Q: The target is a DUF1828 domain-containing protein from Aeromonadaceae: MLNRQCDYVLTGESPVHAHIVVNPTGWLEVEIAERGQCFVAELDKVFFRRGEQGMQLVCECAARQVSLSLESQDAFELYRMIDDARQELECLMCDL

The starting antibody Fv is: VH: EVQLQESGPSLVKPSQTLSLTCSVTGDKITKLQLSWIRKFPGNKLEYMGYISSKGSPFYHPSLKSRISITRDTSKNQYYLQLNSVTTEDTATYYCARGNNRYWGQGTSVTVSS VL: DIVLTQSPATLSVTPGDSVSLSCRASQSVLEVLHWYQQKSHESPRLLIKYADELLSGIPSRFSGSGSGTDFTLSINSVETEDFGMYFCQQGFIRFYTFGGGTKLEIK

Structure prediction before any mutation:
């Protein structure tokens, strides 16, 4: 599968836009323009949890943890893209 | 066809370490995410943890102090170690892949004096 | 941890009956809820992923529905091969959990 890209409005006090790329080589790439923030996380080191402002994608990056708050539908879409990327080759082989 | 087969002891004494092997045929384990799942008497299932295709293990918090999931890519095998077992660890142990789509046959382990 | 409560614990039915099995989550798992079947002396088999997506090779008499906290597995016209245990599993919150299971048995 090819890279998947998505744009989300993060939940919170102010609308903040995240551009997210799910790279099938095992990486999540995130850009938040309003914060001038770009980072990369391993797909194995991201997970979801319930937060006060909706669902959170938690990214463990080197020595720190970054959280992105998402509406439920956005969280499900992103979860599925990440899950598909982790298992893309394995799913093809399962069908043989 | 990718296949998984569990092997190891069927009887382990309390306080010892349970060591199980999942042998994988039909593809390289470096392409697979592998899980360990156990079924207790009474039909309760517990997801123990997994090792990613890149070799990173992830463990259920209730087991984190006692569990180790590792692999040997040259033998195409995954391993479970569970330290300090008690009778409550008596279960059938499964390895699984493909987001738990495919399971091995399971191996029954009894922890008893 | 997210607790999955399956009901009923046991269903006794005659082949040809239609049944529904319930799985309730203690918190929302969105649609990341999977269903497994385990027959006697066999390994578990994944039937449905993401609440309603039937896996290839699973008979069309199986279906799933639900979102959030309330999920249902339905079997239209139970066949003798369908008797066994059915488990739900959430995969959304990092440390996956299973429900306690529903036993489908012949009446």
């Amino acid at each position: 599968m090819l890279n998947r890209q998505c744009d989300y409005v993060l939940t919170g006090e102010s609308p903040v836009h995240a551009h997210i790329v799910v790279n099938p080589t095992g990486w999540l790439e995130v850009e938040i323009a309003e914060r001038g923030q770009c980072f990369v996380a391993e797909l194995d080191k991201v997970f979801f949890r319930r937060g006060e402002q909706g669902m959170q994608l938690v990214c463990e990056c080197a020595a720190r943890q970054v959280s992105l708050s998402l509406e439920s539908q956005d969280a499900f879409e992103l979860y599925r893209m990440i899950d598909d990327a982790r298992q893309e080759l394995e799913c093809l082989m399962c069908d043989l | 066809e990718v296949q998984l087969q569990e092997s190891g002891p069927s009887l382990v004494k309390p306080s010892q370490t349970l060591s199980l092997t999942c042998s994988v045929t039909g593809d390289k384990i470096t392409k697979l995410q592998l899980s360990w799942i156990r079924k207790f008497p009474g039909n309760k299932l517990e997801y123990m943890g997994y090792i990613s295709s890149k070799g990173s293990p992830f463990y259920h918090p209730s087991l984190k102090s006692r569990i180790s999931i590792t692999r040997d890519t040259s033998k195409n095998q995954y391993y479970l170690q569970l330290n300090s077992v008690t009778t409550e660890d008596t279960a059938t142990y499964y390895c699984a892949r493909g987001n738990n789509r495919y399971w091995g046959q399971g191996t029954s382990v009894t922890v008893s004096s | 941890d997210i607790v999955l409560t399956q009901s009923p614990a046991t269903l006794s039915v005659t082949p040809g009956d239609s049944v529904s099995l319930s799985c309730r989550a203690s918190q929302s798992v969105l649609e990341v809820l999977h269903w497994y079947q385990q027959k006697s002396h066999e390994s578990p088999r994944l039937l449905i992923k993401y609440a309603d997506e039937l896996l290839s090779g699973i008979p069309s008499r199986f279906s799933g529905s639900g979102s959030g906290t309330d999920f249902t597995l339905s079997i239209n016209s139970v066949e003798t091969e369908d008797f066994g245990m059915y488990f739900c599993q959430q995969g959304f919150i990092r440390f996956y959990t299973f429900g306690g299971g529903t036993k489908l048995e012949i009446k």

A: All structures and binding effects here are computed, and only experiments could confirm them.

Q: Binder residues are marked HC (heavy chain) or LC (light chain) and numbered sequentially along each; unmarked residues are the target's. What does HC N99R do?

A: HC Asn99, in CDR-H3, only grazes Asp83 and Gln87. The mutant ranks about level with the starting design, which remains the baseline. The arginine forms a salt bridge with Asp83 but sits near Arg86, so repulsion may cancel the gain.

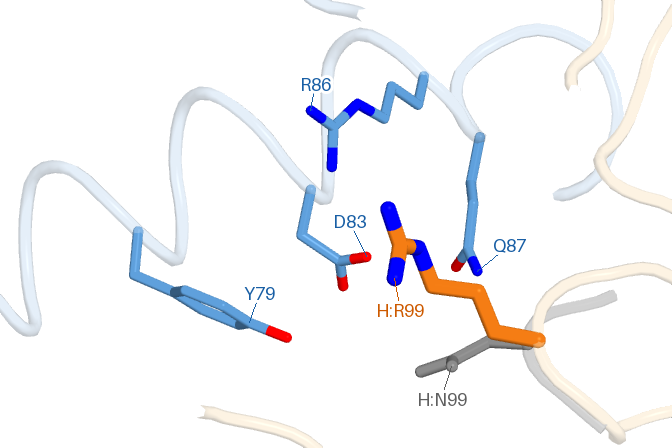
HC N99R near Asp83, Arg86 and Gln87, with the old side chain gray, the new one orange and target residues blue. These views use one predicted model apiece and draw its polar contacts as dashes; the text counts only contacts that most of the models share.

Q: What about LC F92D?

A: LC Phe92, in CDR-L3, rests against Phe48, Met55 and Tyr79. The mutation is computed to be unfavorable and is dropped. No reliable pose emerges, but burying a carboxylate in this hydrophobic patch would probably be costly.

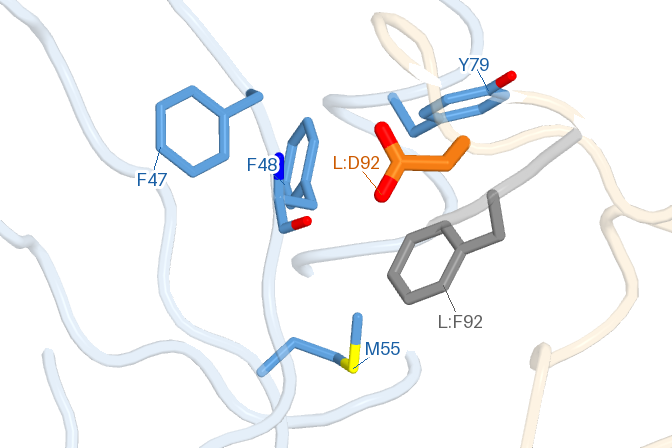
LC F92D with Phe48, Met55 and Tyr79.

Q: And HC S52R with LC L30Q?

A: HC Ser52, in CDR-H2, hydrogen-bonds to Asp44 in a target loop. LC Leu30, in CDR-L1, nestles against Met55, Ser72, Ala75 and Phe76. This is a far poorer predicted binder, with uncertain placement, and is discarded. Glutamine may be too polar for that mostly greasy site, though either mutation could be responsible.

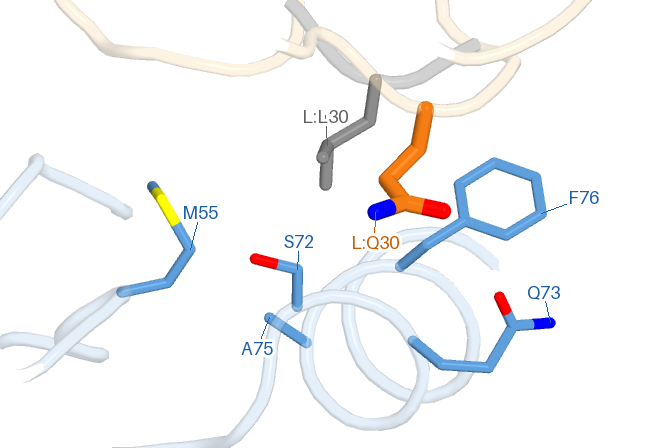
LC L30Q with Met55, Ser72, Ala75 and Phe76.

Q: How does LC L30N fare alone?

A: It replaces the same leucine beside Met55 and Phe76, and ranks worse, so the leucine stays. The asparagine hydrogen-bonds to Ser72, and the LC Ser28 backbone to Arg50, but these bonds apparently cannot repay the lost hydrophobic packing.

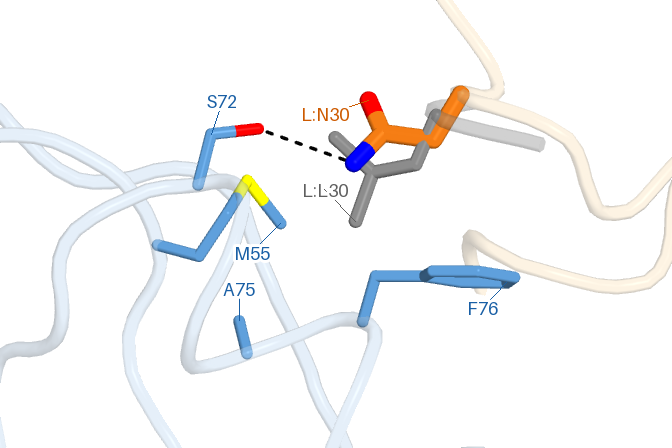
LC L30N with Met55, Ser72, Ala75 and Phe76.

Q: What happens with LC V32W and LC E53W?

A: LC Val32 lies against Phe76 and Tyr79 on a target helix, while LC Glu53, in CDR-L2, forms a salt bridge with Arg80. The pair is predicted to be very harmful and is rejected. The model cannot place it confidently. Crowding at the valine's site and loss of the charge pair are both plausible causes.

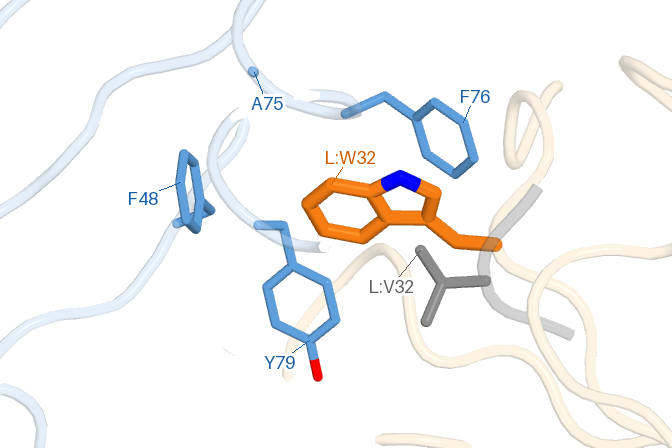
LC V32W with Phe48, Ala75, Phe76 and Tyr79.

Q: What does LC L30M do?

A: LC Leu30 again gives up its place against Met55, Ser72, Ala75 and Phe76. The swap is predicted to be harmless, without displacing the baseline. Methionine contacts Ser72, Gln73 and Phe76, LC Gln27 and LC Ser28 hydrogen-bond to Arg50, and LC Phe92 trades Phe48 for Ala75. Staying hydrophobic seems to be what counts here.

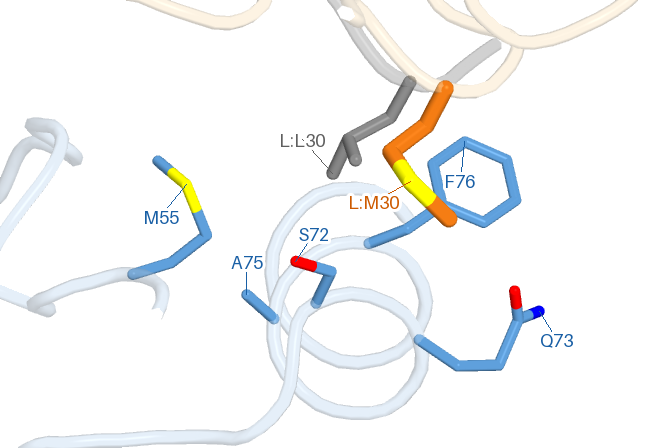
LC L30M with Met55, Ser72, Gln73 and Phe76.

Q: How about HC D27S, HC S52N and LC F92Y together?

A: HC Asp27, in CDR-H1, skims Met93; HC Ser52 bonds to Asp44; LC Phe92 covers Phe48, Met55 and Tyr79. The mutant ranks far worse and is set aside, with no dependable pose. The tyrosine hydroxyl might suit the hydrophobic patch badly, but the three effects cannot be separated.

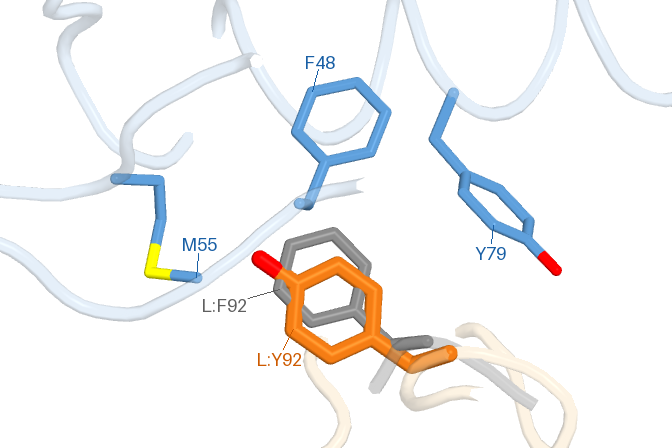
LC F92Y with Phe48, Met55 and Tyr79.

Q: And HC L32E with HC R101K?

A: HC Leu32, in CDR-H1, leans on Glu90, while HC Arg101, in CDR-H3, has no lasting target contact. The combination is computed to be strongly unfavorable and is not kept. Its pose is uncertain, but a glutamate beside Glu90 would be expected to repel it.

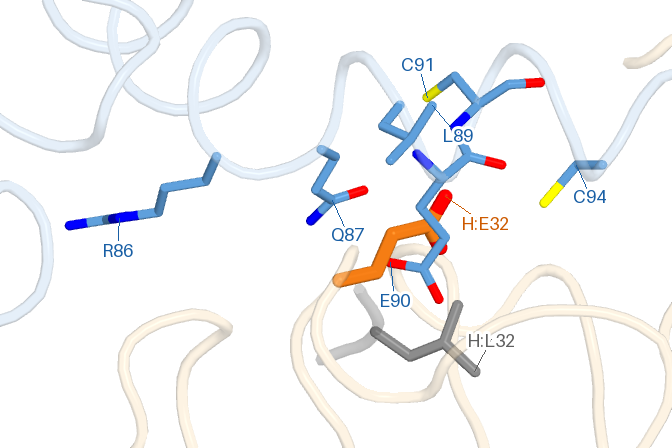
HC L32E, laid onto the earlier design's pose, near Arg86, Gln87 and Glu90.

Q: What about HC R101G?

A: HC Arg101 holds nothing on the target steadily. Removing its side chain is computed to be neutral, and the baseline stands. Glycine makes no steady contact either, suggesting this position contributes little.

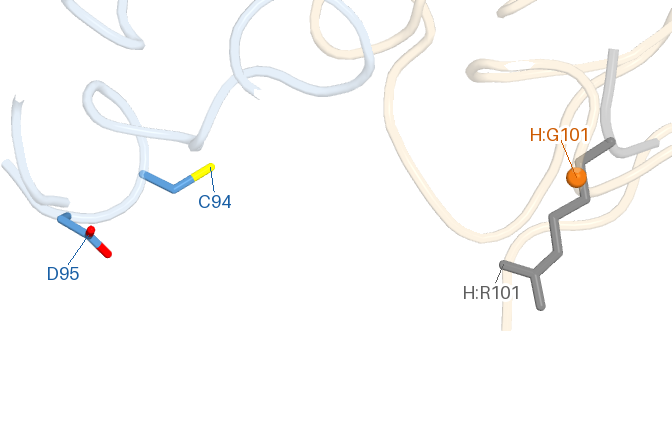
HC R101G with Cys94 and Asp95.

Q: What if HC R101G comes with LC F92L and LC R94D?

A: Besides the uninvolved HC Arg101, this replaces LC Phe92 on the Phe48 patch and LC Arg94, which lies against Phe47 on a target strand. The ranking hardly moves, so none is adopted. The leucine holds Met55 and Tyr79, the aspartate merely brushes Phe48, and the LC Ser28 backbone bonds to Arg50. The Phe47 contact looks dispensable in this setting.

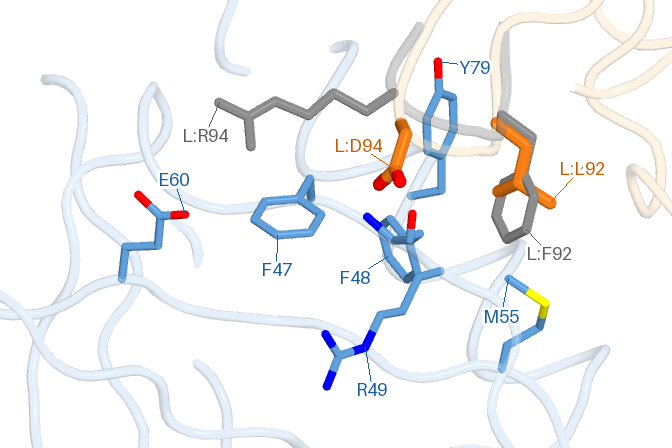
LC F92L and LC R94D with Phe47, Phe48, Met55 and Tyr79.

Q: How do HC S52R and HC S56G fare?

A: Both serines face Asp44, HC Ser52 with a hydrogen bond and HC Ser56 only glancingly. The result is a poorer predicted binder and is dropped. With no trustworthy pose, the cause is unclear. Arginine may not fit this arrangement of the interface, or glycine may loosen the loop.

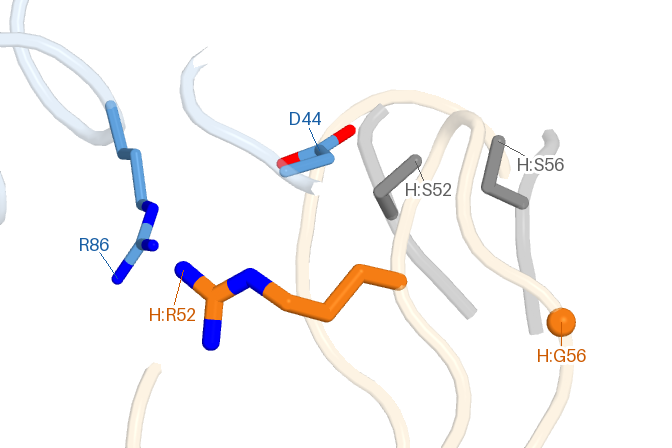
HC S52R and HC S56G with Asp44 and Arg86.

Q: What about combining HC N99R and LC F92L?

A: HC Asn99 grazes Asp83 and Gln87, and LC Phe92 sits on the hydrophobic patch. This mutant ranks alongside the baseline and does not replace it. The arginine again pairs with Asp83 near Arg86, while leucine reaches Phe48, Met55 and Tyr79, so an aromatic ring seems unnecessary there.

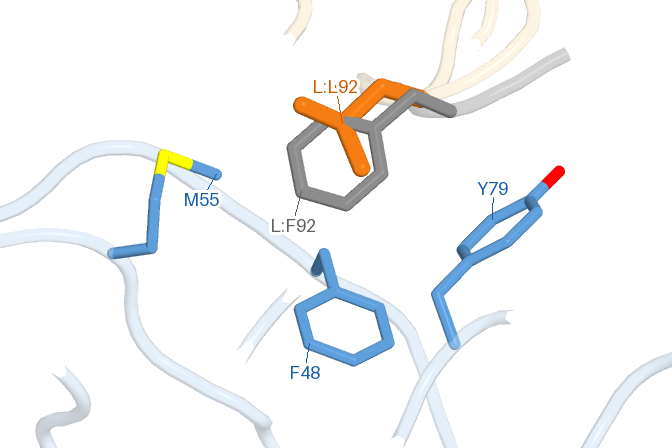
LC F92L with Phe48, Met55 and Tyr79.

Q: And HC S52F with HC N99V?

A: HC Ser52 bonds to Asp44, and HC Asn99 lies at the edge of Asp83 and Gln87. The pair is predicted to be harmful and is discarded. Phenylalanine touches Asp44 without a hydrogen bond, HC Phe58 loses its contact there, and valine scarcely reaches Asp83. Depriving Asp44 of a polar partner may explain it.

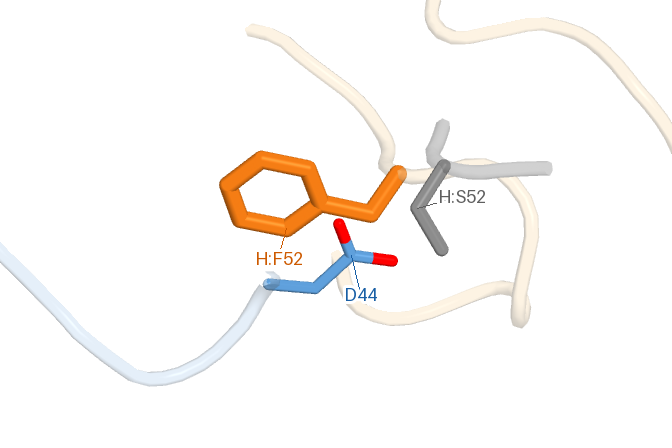
HC S52F with Asp44.

Q: What do HC S52Y and LC E53Q do?

A: They alter the hydrogen bond to Asp44 and the salt bridge to Arg80, respectively. The mutant ranks much worse, lacks a credible pose and is rejected. The ring may crowd Asp44, and glutamine lacks the charge to pair with Arg80; either could matter.

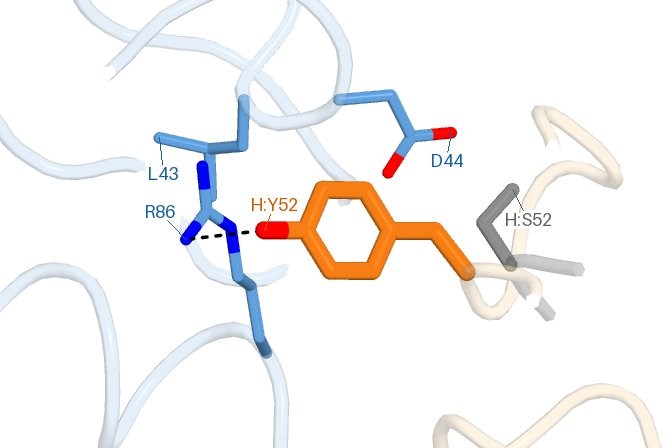
HC S52Y with Leu43, Asp44 and Arg86.

Q: What about HC L32G with HC N99R?

A: HC Leu32 rests on Glu90, and HC Asn99 lightly meets Asp83 and Gln87. This is a better predicted binder, and it becomes the baseline. The arginine now bridges to Asp83 and Asp84, and its backbone hydrogen-bonds to Gln87, which HC Gln33 also contacts. Glycine only skirts the helix. Since HC N99R alone changed little, removing the leucine probably lets the arginine settle better, though HC L32G is untested alone.

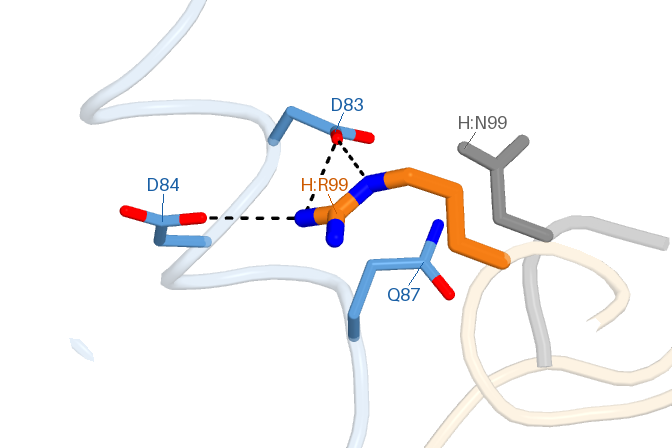
HC N99R with Asp83, Asp84 and Gln87.

Q: On that baseline, what do HC T30A, HC S52R and LC F92L do?

A: HC Thr30 has no steady contact, HC Ser52 bonds to Asp44, and LC Phe92 covers its usual patch. The trio is computed to be favorable and is carried forward. The pose shifts, with HC Arg52 bonding to the Asp44 backbone and lying against Arg86 despite their like charges. HC Arg99 gains a salt bridge to Glu90, and LC Leu92 retains the patch. HC Gln33 leaves Gln87, HC Lys54 loses its bond to the Thr25 backbone, and HC Phe58 leaves Asp44. The shift may accommodate an arginine that featured in poorer mutants earlier, but no single mutation can be credited.

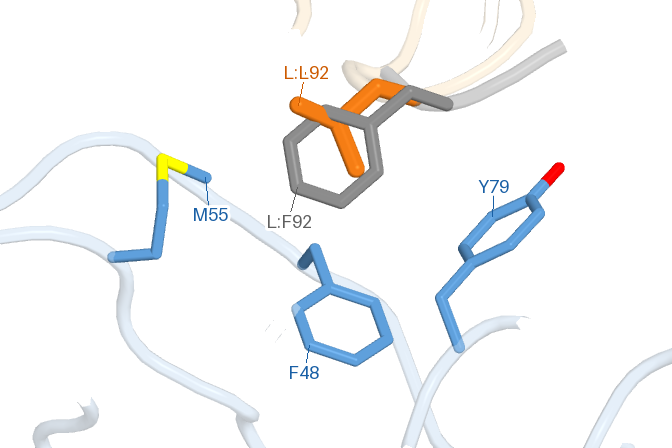
LC F92L with Phe48, Met55 and Tyr79.

Q: And HC K54T?

A: HC Lys54, in CDR-H2, now only brushes Gly26, Trp27, Glu42 and Asp44. The mutation is predicted to be helpful and is kept. Threonine hydrogen-bonds to Asp44, as does HC Ser56. HC Arg52 exchanges its bond to the Asp44 backbone for a salt bridge, and HC Phe58 regains its contact. A short hydroxyl side chain probably lets the loop close around this carboxylate.

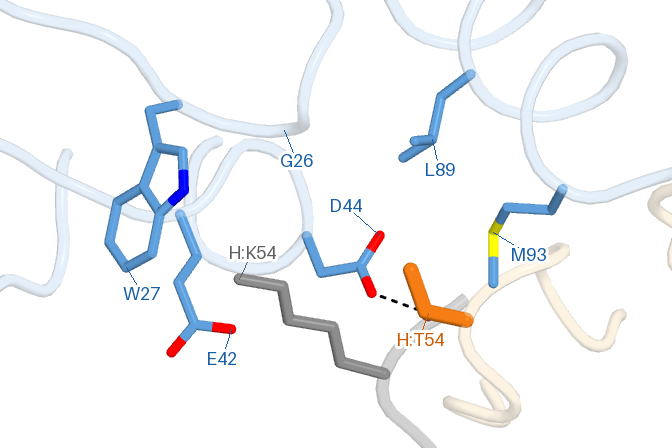
HC K54T with Gly26, Trp27, Glu42 and Asp44.

Q: Which design comes out best overall?

A: The one carrying HC T30A, HC L32G, HC S52R, HC K54T, HC N99R and LC F92L. It ranks far better than the start, with a confidently predicted interface: VH: EVQLQESGPSLVKPSQTLSLTCSVTGDKIAKGQLSWIRKFPGNKLEYMGYIRSTGSPFYHPSLKSRISITRDTSKNQYYLQLNSVTTEDTATYYCARGRNRYWGQGTSVTVSS VL: DIVLTQSPATLSVTPGDSVSLSCRASQSVLEVLHWYQQKSHESPRLLIKYADELLSGIPSRFSGSGSGTDFTLSINSVETEDFGMYFCQQGLIRFYTFGGGTKLEIK

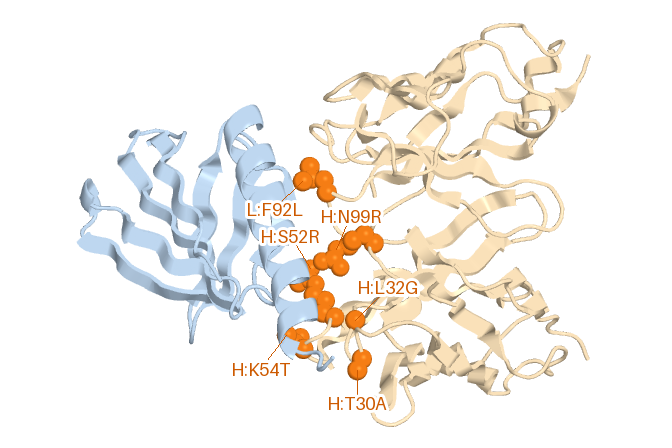
The whole final complex, with the target pale blue, the binder pale orange and side chains that differ from the start as orange spheres.

Q: What does this target want from a binder?

A: The predictions favor hydrophobic light-chain side chains over Phe48, Met55, Phe76 and Tyr79: leucine or methionine at LC 30, and leucine or phenylalanine at LC 92. The best design also keeps LC Val32 on that surface, LC Tyr50 bonded to Asp83 and LC Glu53 paired with Arg80.

On the heavy chain, they favor donors and positive charge facing the target's acids. Arginine at HC 99 reaches Asp83 and Glu90, but its predicted benefit appears only with glycine at HC 32. Asp44 suits threonine at HC 54, serine at HC 56 and, in the shifted pose, arginine at HC 52.

They disfavor asparagine at LC 30 and aspartate at LC 92. On weaker evidence from combined mutations, they also argue against aromatics at HC 52, tryptophan at LC 32, an acid at HC 32 and losing the charge at LC 53.